# Mutating an antibody Fv against a Micrococcales electron transfer flavoprotein domain

The target is an electron transfer flavoprotein alpha subunit C-terminal domain-containing protein from Micrococcales: MLERVPHASDGRPSLADATIVVAGGRGLEGDLSPVRALADALGGAVGATRDIVEEGWIGHETMVGQTGTMIAPRLYVGAGISGAPHHRLGMQAAEVIVAINLDADAPIMEIADVAIVGDAAAVLTQVVDALAARRAH

The starting binder is this antibody Fv: VH: QVQLQQPGTELVKPGASVKLSCKASGYTFTSYHMHWVKQRPGQGLEWIGHINPKDDKTNYNEKFKRMATLTVDKSSSTAYMQLSSLTSEDSAVYYCARSHSLSPRILAYWGQGTSVTVSS VL: EIQMTQTTSSLSASLGDRVTISCRASQDIIEELNWYQQKPDGTVKLLIYYASYLKSGVPSRFSGSGSGTDYSLTISNLEQEDIATYFCQQSDELPLTFGGGTKLEIK

Folding the sequences together gives this model.
Amino acid sequence: MLERVPHASDGRPSLADATIVVAGGRGLEGDLSPVRALADALGGAVGATRDIVEEGWIGHETMVGQTGTMIAPRLYVGAGISGAPHHRLGMQAAEVIVAINLDADAPIMEIADVAIVGDAAAVLTQVVDALAARRAH
Amino acid sequence: QVQLQQPGTELVKPGASVKLSCKASGYTFTSYHMHWVKQRPGQGLEWIGHINPKDDKTNYNEKFKRMATLTVDKSSSTAYMQLSSLTSEDSAVYYCARSHSLSPRILAYWGQGTSVTVSS
Amino acid sequence: EIQMTQTTSSLSASLGDRVTISCRASQDIIEELNWYQQKPDGTVKLLIYYASYLKSGVPSRFSGSGSGTDYSLTISNLEQEDIATYFCQQSDELPLTFGGGTKLEIK
Repeated sequence: MLERVPHASDGRPSLADATIVVAGGRGLEGDLSPVRALADALGGAVGATRDIVEEGWIGHETMVGQTGTMIAPRLYVGAGISGAPHHRLGMQAAEVIVAINLDADAPIMEIADVAIVGDAAAVLTQVVDALAARRAH
Repeated sequence: QVQLQQPGTELVKPGASVKLSCKASGYTFTSYHMHWVKQRPGQGLEWIGHINPKDDKTNYNEKFKRMATLTVDKSSSTAYMQLSSLTSEDSAVYYCARSHSLSPRILAYWGQGTSVTVSS
Repeated sequence: EIQMTQTTSSLSASLGDRVTISCRASQDIIEELNWYQQKPDGTVKLLIYYASYLKSGVPSRFSGSGSGTDYSLTISNLEQEDIATYFCQQSDELPLTFGGGTKLEIK
């Protein structure tokens, strides 16, 4: 039996249908390369908050939330994302929510199954490196 | 300690322009949006617009777009609002406010306001 | 643009009272609702963001609630320092808009 996952024009799974979404927010300060790296390492789609799409850091097709795409992946990883209400409505149906933020009191941390207080880019880079190391064995 | 320092008062004549300042300290100036808000005596608050000091990108309330110009000077950590062609309806207190770390649309820290009086 | 309505323009209460201030949006704002306190001297502070989150340093006697179009700010155990005008503000879309304010006076 052959199963197909719809793909976006960038070769990643479609945001709406992805089983894994790695999303970035303002805490990445304009550099989404760690988000893209982890999404690629996990075979997932790239997501984003409204704020960074409006800043022009990434395209509208990545916007998660009531103002963009509503998603229900098995895994959502949110990096540098505070959890505005419209964003949380769009991703809170994920089976597992991982949130990485410098602010332990950010609203998204309240709904996370795993909450990591730390610099988002540094944490994502460490995860990517760890995945690469495990695969080399 | 986030501080936004504004001059207390400005007296201007009808038809003149004024440039209001908002000197920021206690945080990384380029990391947060700066907002401007108008309050006429005995009235509510009106959002004028905001500017992102990192790239000078602005958004204006259409009501104010033809009279207000928002700028920043990164080297002095100072935001400015120029108001043109003032009338008596522009007599008001003008606040600057810094965005919240969680959202550029939440006004987390406010200056004391500058009272502008336009006298004919 | 989104209209914000605070139907009560002023209200009087006694020290120790529980006071509720209402705010209505002209459309669903998805809890993108913030509350500000303006003291008589003109000083403005953020109290509540996203309808119910208390800004750091704000006394726990302040709380916010609501969803959709209807929101409220509650002050429990009213204190003298709470004499102020309270404004709601929506952050769902630009332009940002404020309610007309509710002036709170203590008897």

Every structure and outcome here comes from a computational prediction, and none has been checked at the bench. Numbering runs sequentially along each chain and follows no antibody scheme.

The site is a mix of helices and loops. On its charged side, target Glu55 hydrogen bonds with heavy-chain His33 and Asn52, target Glu54 pairs with heavy-chain Arg105, and target Arg50 pairs with light-chain Glu32. A more hydrophobic patch, made of target Ala84, Pro85 and Pro107, lies against light-chain Tyr50, with light-chain Tyr53 also covering the last of these. CDR-H3 reaches target Arg26, Asp51 and Ser82.

Each variant is built on the best design so far, the incumbent, and compared with it.

## Heavy-chain p.His33Ala + p.Lys57Tyr

This pair is predicted to be very harmful. In the incumbent, His33 in CDR-H1 hydrogen bonds to target Glu55, and Lys57 in CDR-H2 hydrogen bonds to the backbone of target Glu54. Alanine cannot make the first bond, and tyrosine replaces a flexible cation with a bulky neutral ring.

The variant cannot be placed reliably on the target, so there are no new contacts to read. Losing polar partners for this acidic stretch is a plausible cause, but neither mutation can be blamed individually.

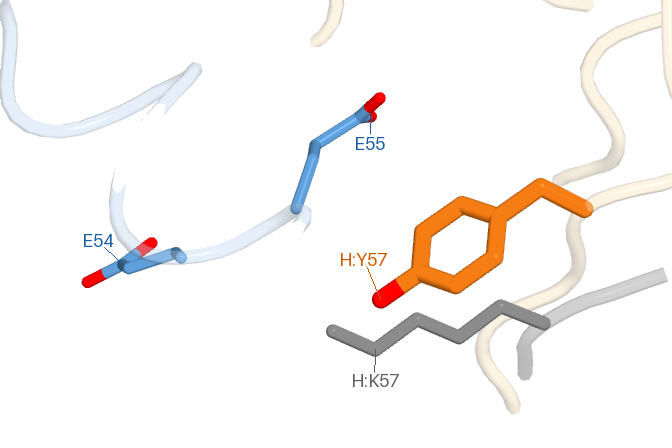
Heavy-chain p.Lys57Tyr beside target Glu54 and Glu55, with the old side chain in gray, the new one in orange and target residues in blue. Throughout, dashed lines are the polar contacts of just the one model drawn; the text counts only contacts that most of the models share.

## Light-chain p.Glu32Asp

Shortening this CDR-L1 acid is predicted to be harmless, with no gain, so glutamate stays. Glu32 forms a salt bridge with target Arg50 and a hydrogen bond with target His86. Aspartate, one methylene shorter, keeps the salt bridge and loses the hydrogen bond. That suggests the charge pairing is the more important job here.

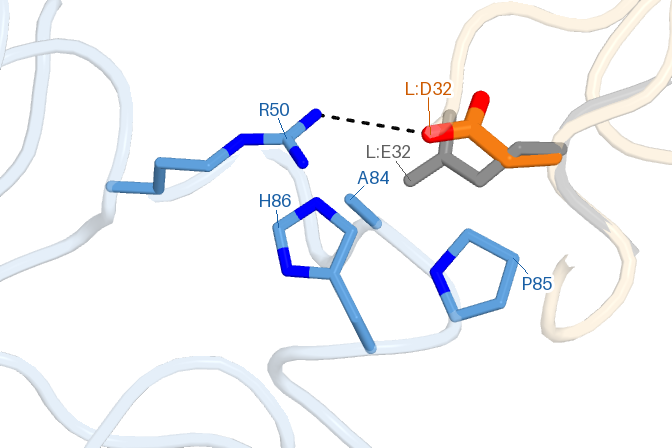
Light-chain p.Glu32Asp with target Arg50, Ala84, Pro85 and His86.

## Light-chain p.Glu31Ile

The prediction for this mutation is strongly harmful. Glutamate and isoleucine both rest against target Pro85, but two hydrogen bonds disappear elsewhere: light-chain Glu32 to target His86, and the heavy-chain Leu102 backbone to target Ser82.

A hydrophobic residue looks reasonable next to proline. However, isoleucine branches at its beta carbon, close to the backbone, and may shift CDR-L1 enough to alter how the Fv sits.

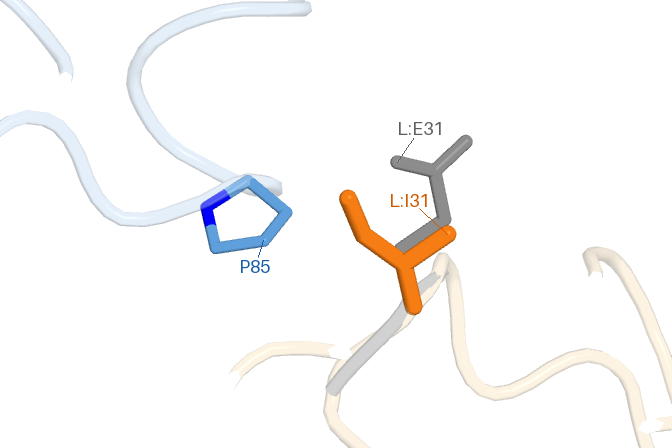
Light-chain p.Glu31Ile next to target Pro85.

## Heavy-chain p.Pro104His

Histidine at this CDR-H3 position is predicted to be harmful. Pro104 lies against target Asp51. Histidine keeps that contact, adds a hydrogen bond to it and also reaches target Arg26, while heavy-chain Leu102 loses its contact with target Pro107.

Proline restricts the backbone, so one reading is that the loop shape it supports is worth more than the added interactions.

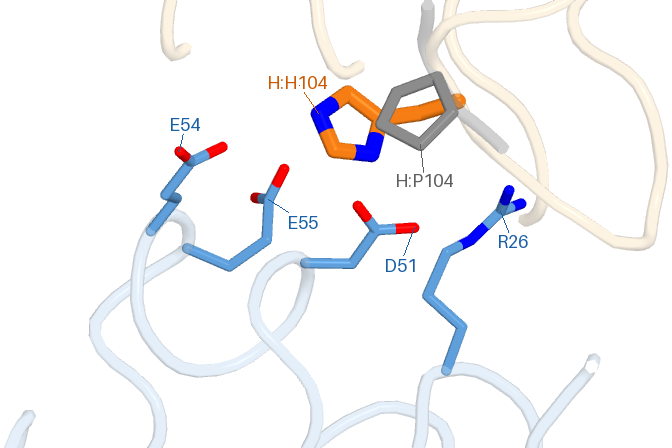
Heavy-chain p.Pro104His among target Arg26, Asp51, Glu54 and Glu55.

## Heavy-chain p.Ser103Glu

This variant comes out as neutral in the prediction and is not kept. Ser103 in CDR-H3 has no consistent contact with the target, and glutamate only grazes target Arg50, Ala84 and His86. No salt bridge forms with the arginine, which may be why the extra charge earns nothing.

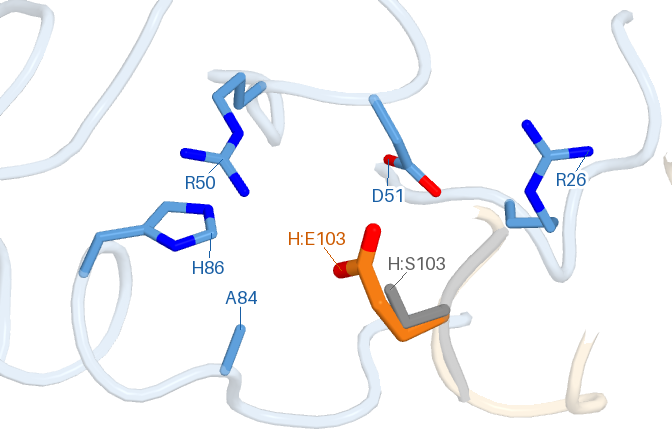
Heavy-chain p.Ser103Glu with target Arg26, Arg50, Asp51, Ala84 and His86.

## Heavy-chain p.Leu102Ile

Swapping leucine for its isomer is predicted to be helpful, and this variant becomes the incumbent. Leu102 in CDR-H3 touches target Ser82, Ala106 and Pro107, and its backbone hydrogen bonds to that serine. Isoleucine keeps only the packing against target Ser82.

The contacts do not explain the gain. Beta branching might favor a useful loop conformation here, but that is conjecture.

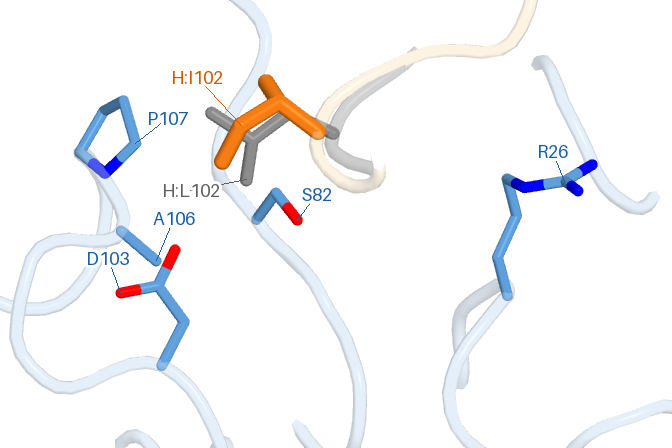
Heavy-chain p.Leu102Ile with target Arg26, Ser82, Asp103, Ala106 and Pro107.

## Heavy-chain p.Ser103Tyr + light-chain p.Asp92Gln

Together these mutations are predicted to be severely harmful. In the incumbent, heavy-chain Ser103 still has no regular partner, while light-chain Asp92 in CDR-L3 hydrogen bonds to target His86 and, through its backbone, to target Arg50.

The variant yields no trustworthy binding geometry. Tyrosine might crowd the interface, and glutamine removes a negative charge near target Arg50, but the two effects cannot be separated.

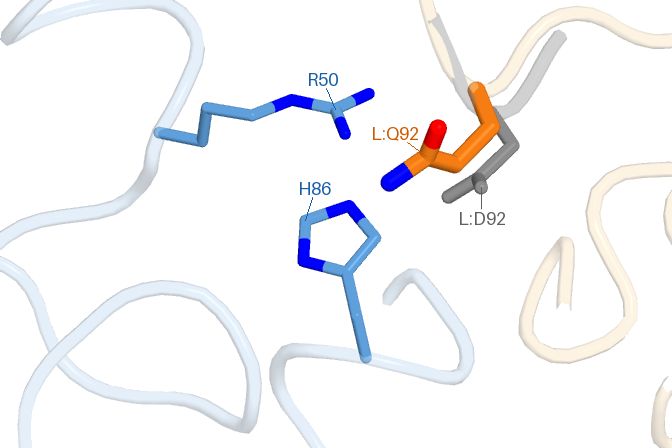
Light-chain p.Asp92Gln beside target Arg50 and His86.

## Heavy-chain p.Pro104Phe

A harmful effect is predicted for phenylalanine. The incumbent's proline now touches both target Arg26 and Asp51, and the aromatic ring retains these and adds target Glu55. Backbone hydrogen bonds also appear from heavy-chain Ser101 to target Arg26 and from light-chain Ser91 to target Arg50.

As with histidine, extra contacts accompany a worse result. This again hints that proline's compact shape or backbone constraint is what matters.

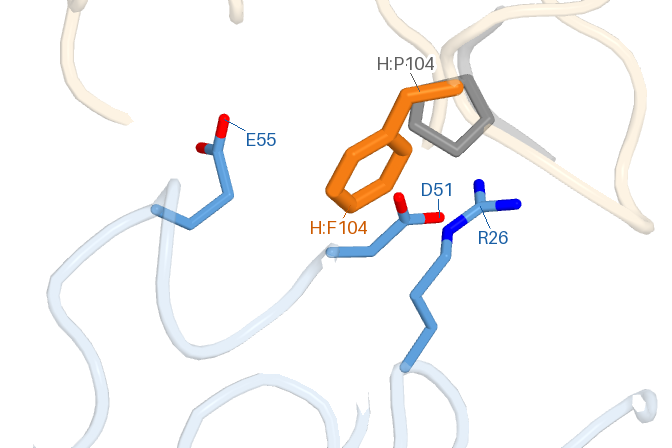
Heavy-chain p.Pro104Phe with target Arg26, Asp51 and Glu55.

## Heavy-chain p.Asp55His + p.Pro104Gln

This combination is predicted to be harmful. Asp55 in CDR-H2 sits close to the like charge of target Glu55, and histidine removes that repulsion while making only marginal contact. Gln104 stays against target Arg26 but loses target Asp51, and the heavy-chain Ser101 backbone gains a hydrogen bond to target Arg26.

The result fits the other proline replacements, although p.Asp55His is never tested alone and its own effect is unknown.

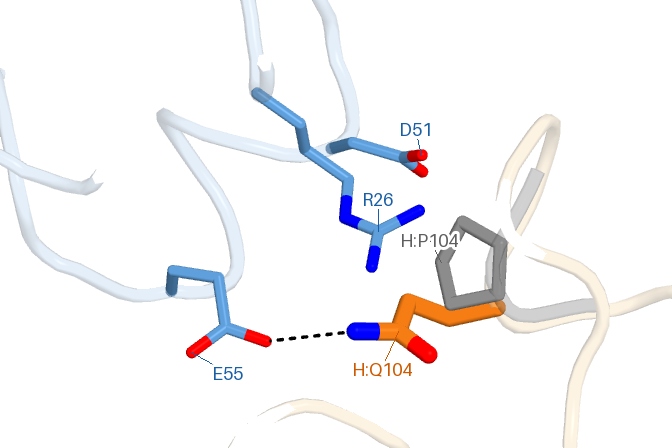
Heavy-chain p.Pro104Gln with target Arg26, Asp51 and Glu55.

## Heavy-chain p.His100Ser + p.Ser101His

Moving the histidine one step along CDR-H3 is predicted to be helpful, and both mutations join Ile102 in the incumbent. Position 100 has no steady target contact as either residue. At position 101, serine only brushes target Ser82, whereas histidine lies against target Asp103 and hydrogen bonds to it.

An imidazole reaches farther than a serine hydroxyl and is a good donor to a carboxylate. The new bond is a likely contributor, though removing bulk at position 100 may matter too.

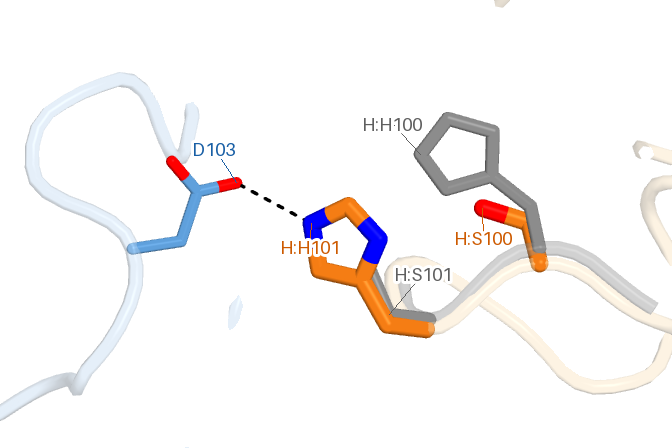
Heavy-chain p.His100Ser + p.Ser101His near target Asp103.

## Light-chain p.Glu31Leu

Leucine is predicted to be harmless but no better, so the incumbent stands. It contacts target Pro85 as glutamate does, while neighboring light-chain Glu32 loses its packing against target His86.

Leucine removes the same charge that isoleucine did, so side-chain shape is a better candidate than charge for the earlier loss. The comparison is imperfect because CDR-H3 has changed in between.

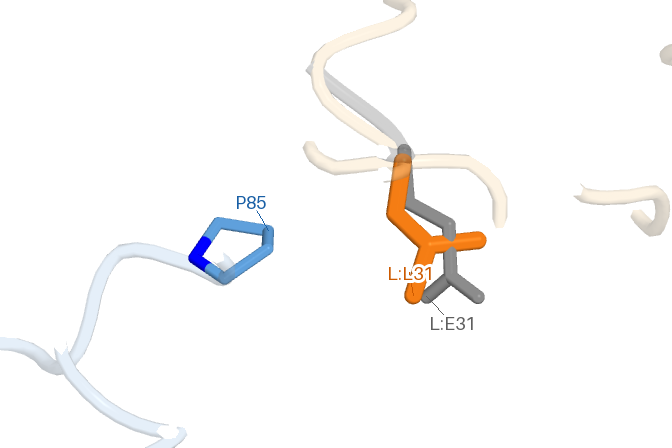
Light-chain p.Glu31Leu next to target Pro85.

## Light-chain p.Glu31Tyr

The prediction is essentially unchanged with tyrosine, and Glu31 is retained. The ring takes over the contact with target Pro85. Aromatic rings often stack well on proline, yet this one brings no advantage. Its tolerance suggests that the position has room for a large side chain without a beta branch.

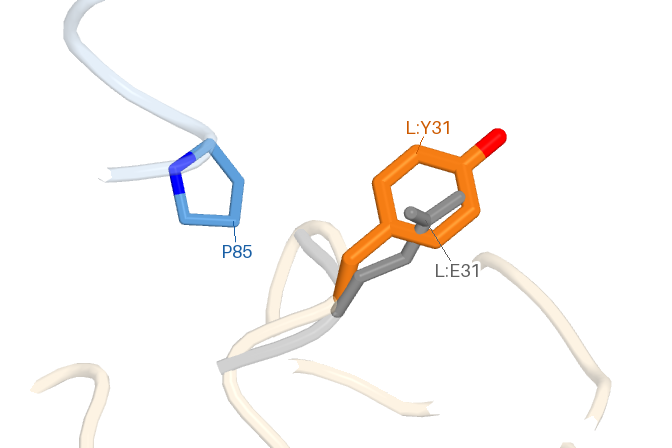
Light-chain p.Glu31Tyr next to target Pro85.

## Heavy-chain p.Ile102Asn

This polar replacement is predicted to make no real difference and is not carried forward. Asparagine preserves isoleucine's packing against target Ser82 and adds a hydrogen bond to it. The bond may only repay the cost of stripping water from the amide. Since asparagine does about as well, neither hydrophobicity nor beta branching appears essential here in the current loop.

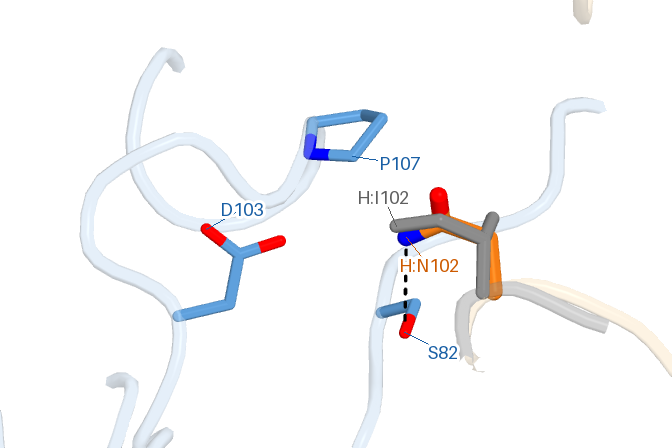
Heavy-chain p.Ile102Asn with target Ser82, Asp103 and Pro107.

## Heavy-chain p.Ser99Asp

An aspartate at the start of CDR-H3 is predicted to be helpful, giving a new incumbent. Ser99 has no lasting contact with the target, whereas Asp99 forms a salt bridge with target Arg26. This is a single mutation, so the gain belongs to it, and the charge pair is the natural explanation. Unlike the glutamate tried at heavy-chain position 103, this acid is placed where it can engage an arginine.

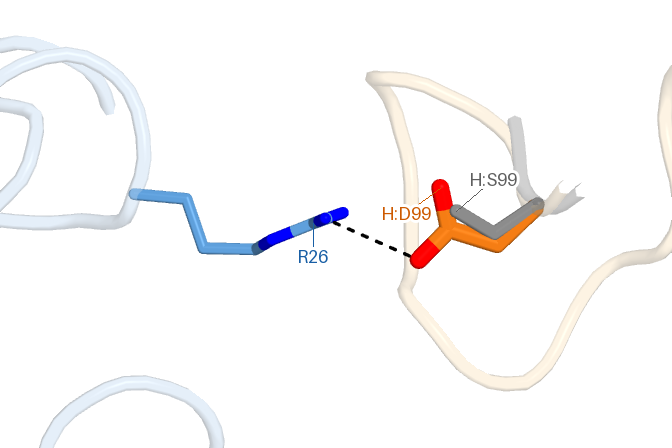
Heavy-chain p.Ser99Asp beside target Arg26.

## The final design and what the target wants

The best design carries heavy-chain p.Ser99Asp + p.His100Ser + p.Ser101His + p.Leu102Ile: VH: QVQLQQPGTELVKPGASVKLSCKASGYTFTSYHMHWVKQRPGQGLEWIGHINPKDDKTNYNEKFKRMATLTVDKSSSTAYMQLSSLTSEDSAVYYCARDSHISPRILAYWGQGTSVTVSS VL: EIQMTQTTSSLSASLGDRVTISCRASQDIIEELNWYQQKPDGTVKLLIYYASYLKSGVPSRFSGSGSGTDYSLTISNLEQEDIATYFCQQSDELPLTFGGGTKLEIK

It is predicted to be far better than the start, with a confidently modelled interface. All the retained mutations lie in CDR-H3, and in this complex the heavy-chain Ser100 backbone also hydrogen bonds to target Arg26.

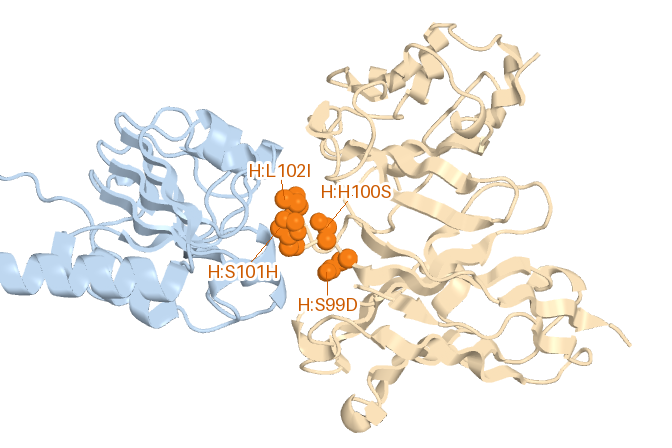
The whole final complex, with the target in pale blue, the binder in pale orange and side chains that differ from the start as orange spheres.

The predictions favor well-placed acids for the target's arginines: heavy-chain Asp99 for target Arg26, and glutamate or aspartate at light-chain position 32 for target Arg50. The target's acids are met by donors and cations. Heavy-chain His101 serves target Asp103, heavy-chain His33 and Asn52 serve target Glu55, and heavy-chain Lys57 and Arg105 serve target Glu54. Light-chain Tyr49, Tyr50 and Tyr53 cover the patch around target Pro107, although no variant tests them.

Within CDR-H3, the predictions prefer proline at position 104 and isoleucine over leucine at 102, where asparagine also works. Light-chain position 31 accepts glutamate, leucine or tyrosine against target Pro85.

They disfavor isoleucine at light-chain position 31 and larger replacements for heavy-chain Pro104, even those that add contacts. They also weigh heavily against two combinations, heavy-chain p.His33Ala + p.Lys57Tyr and heavy-chain p.Ser103Tyr + light-chain p.Asp92Gln, both of which alter existing polar partners of the target.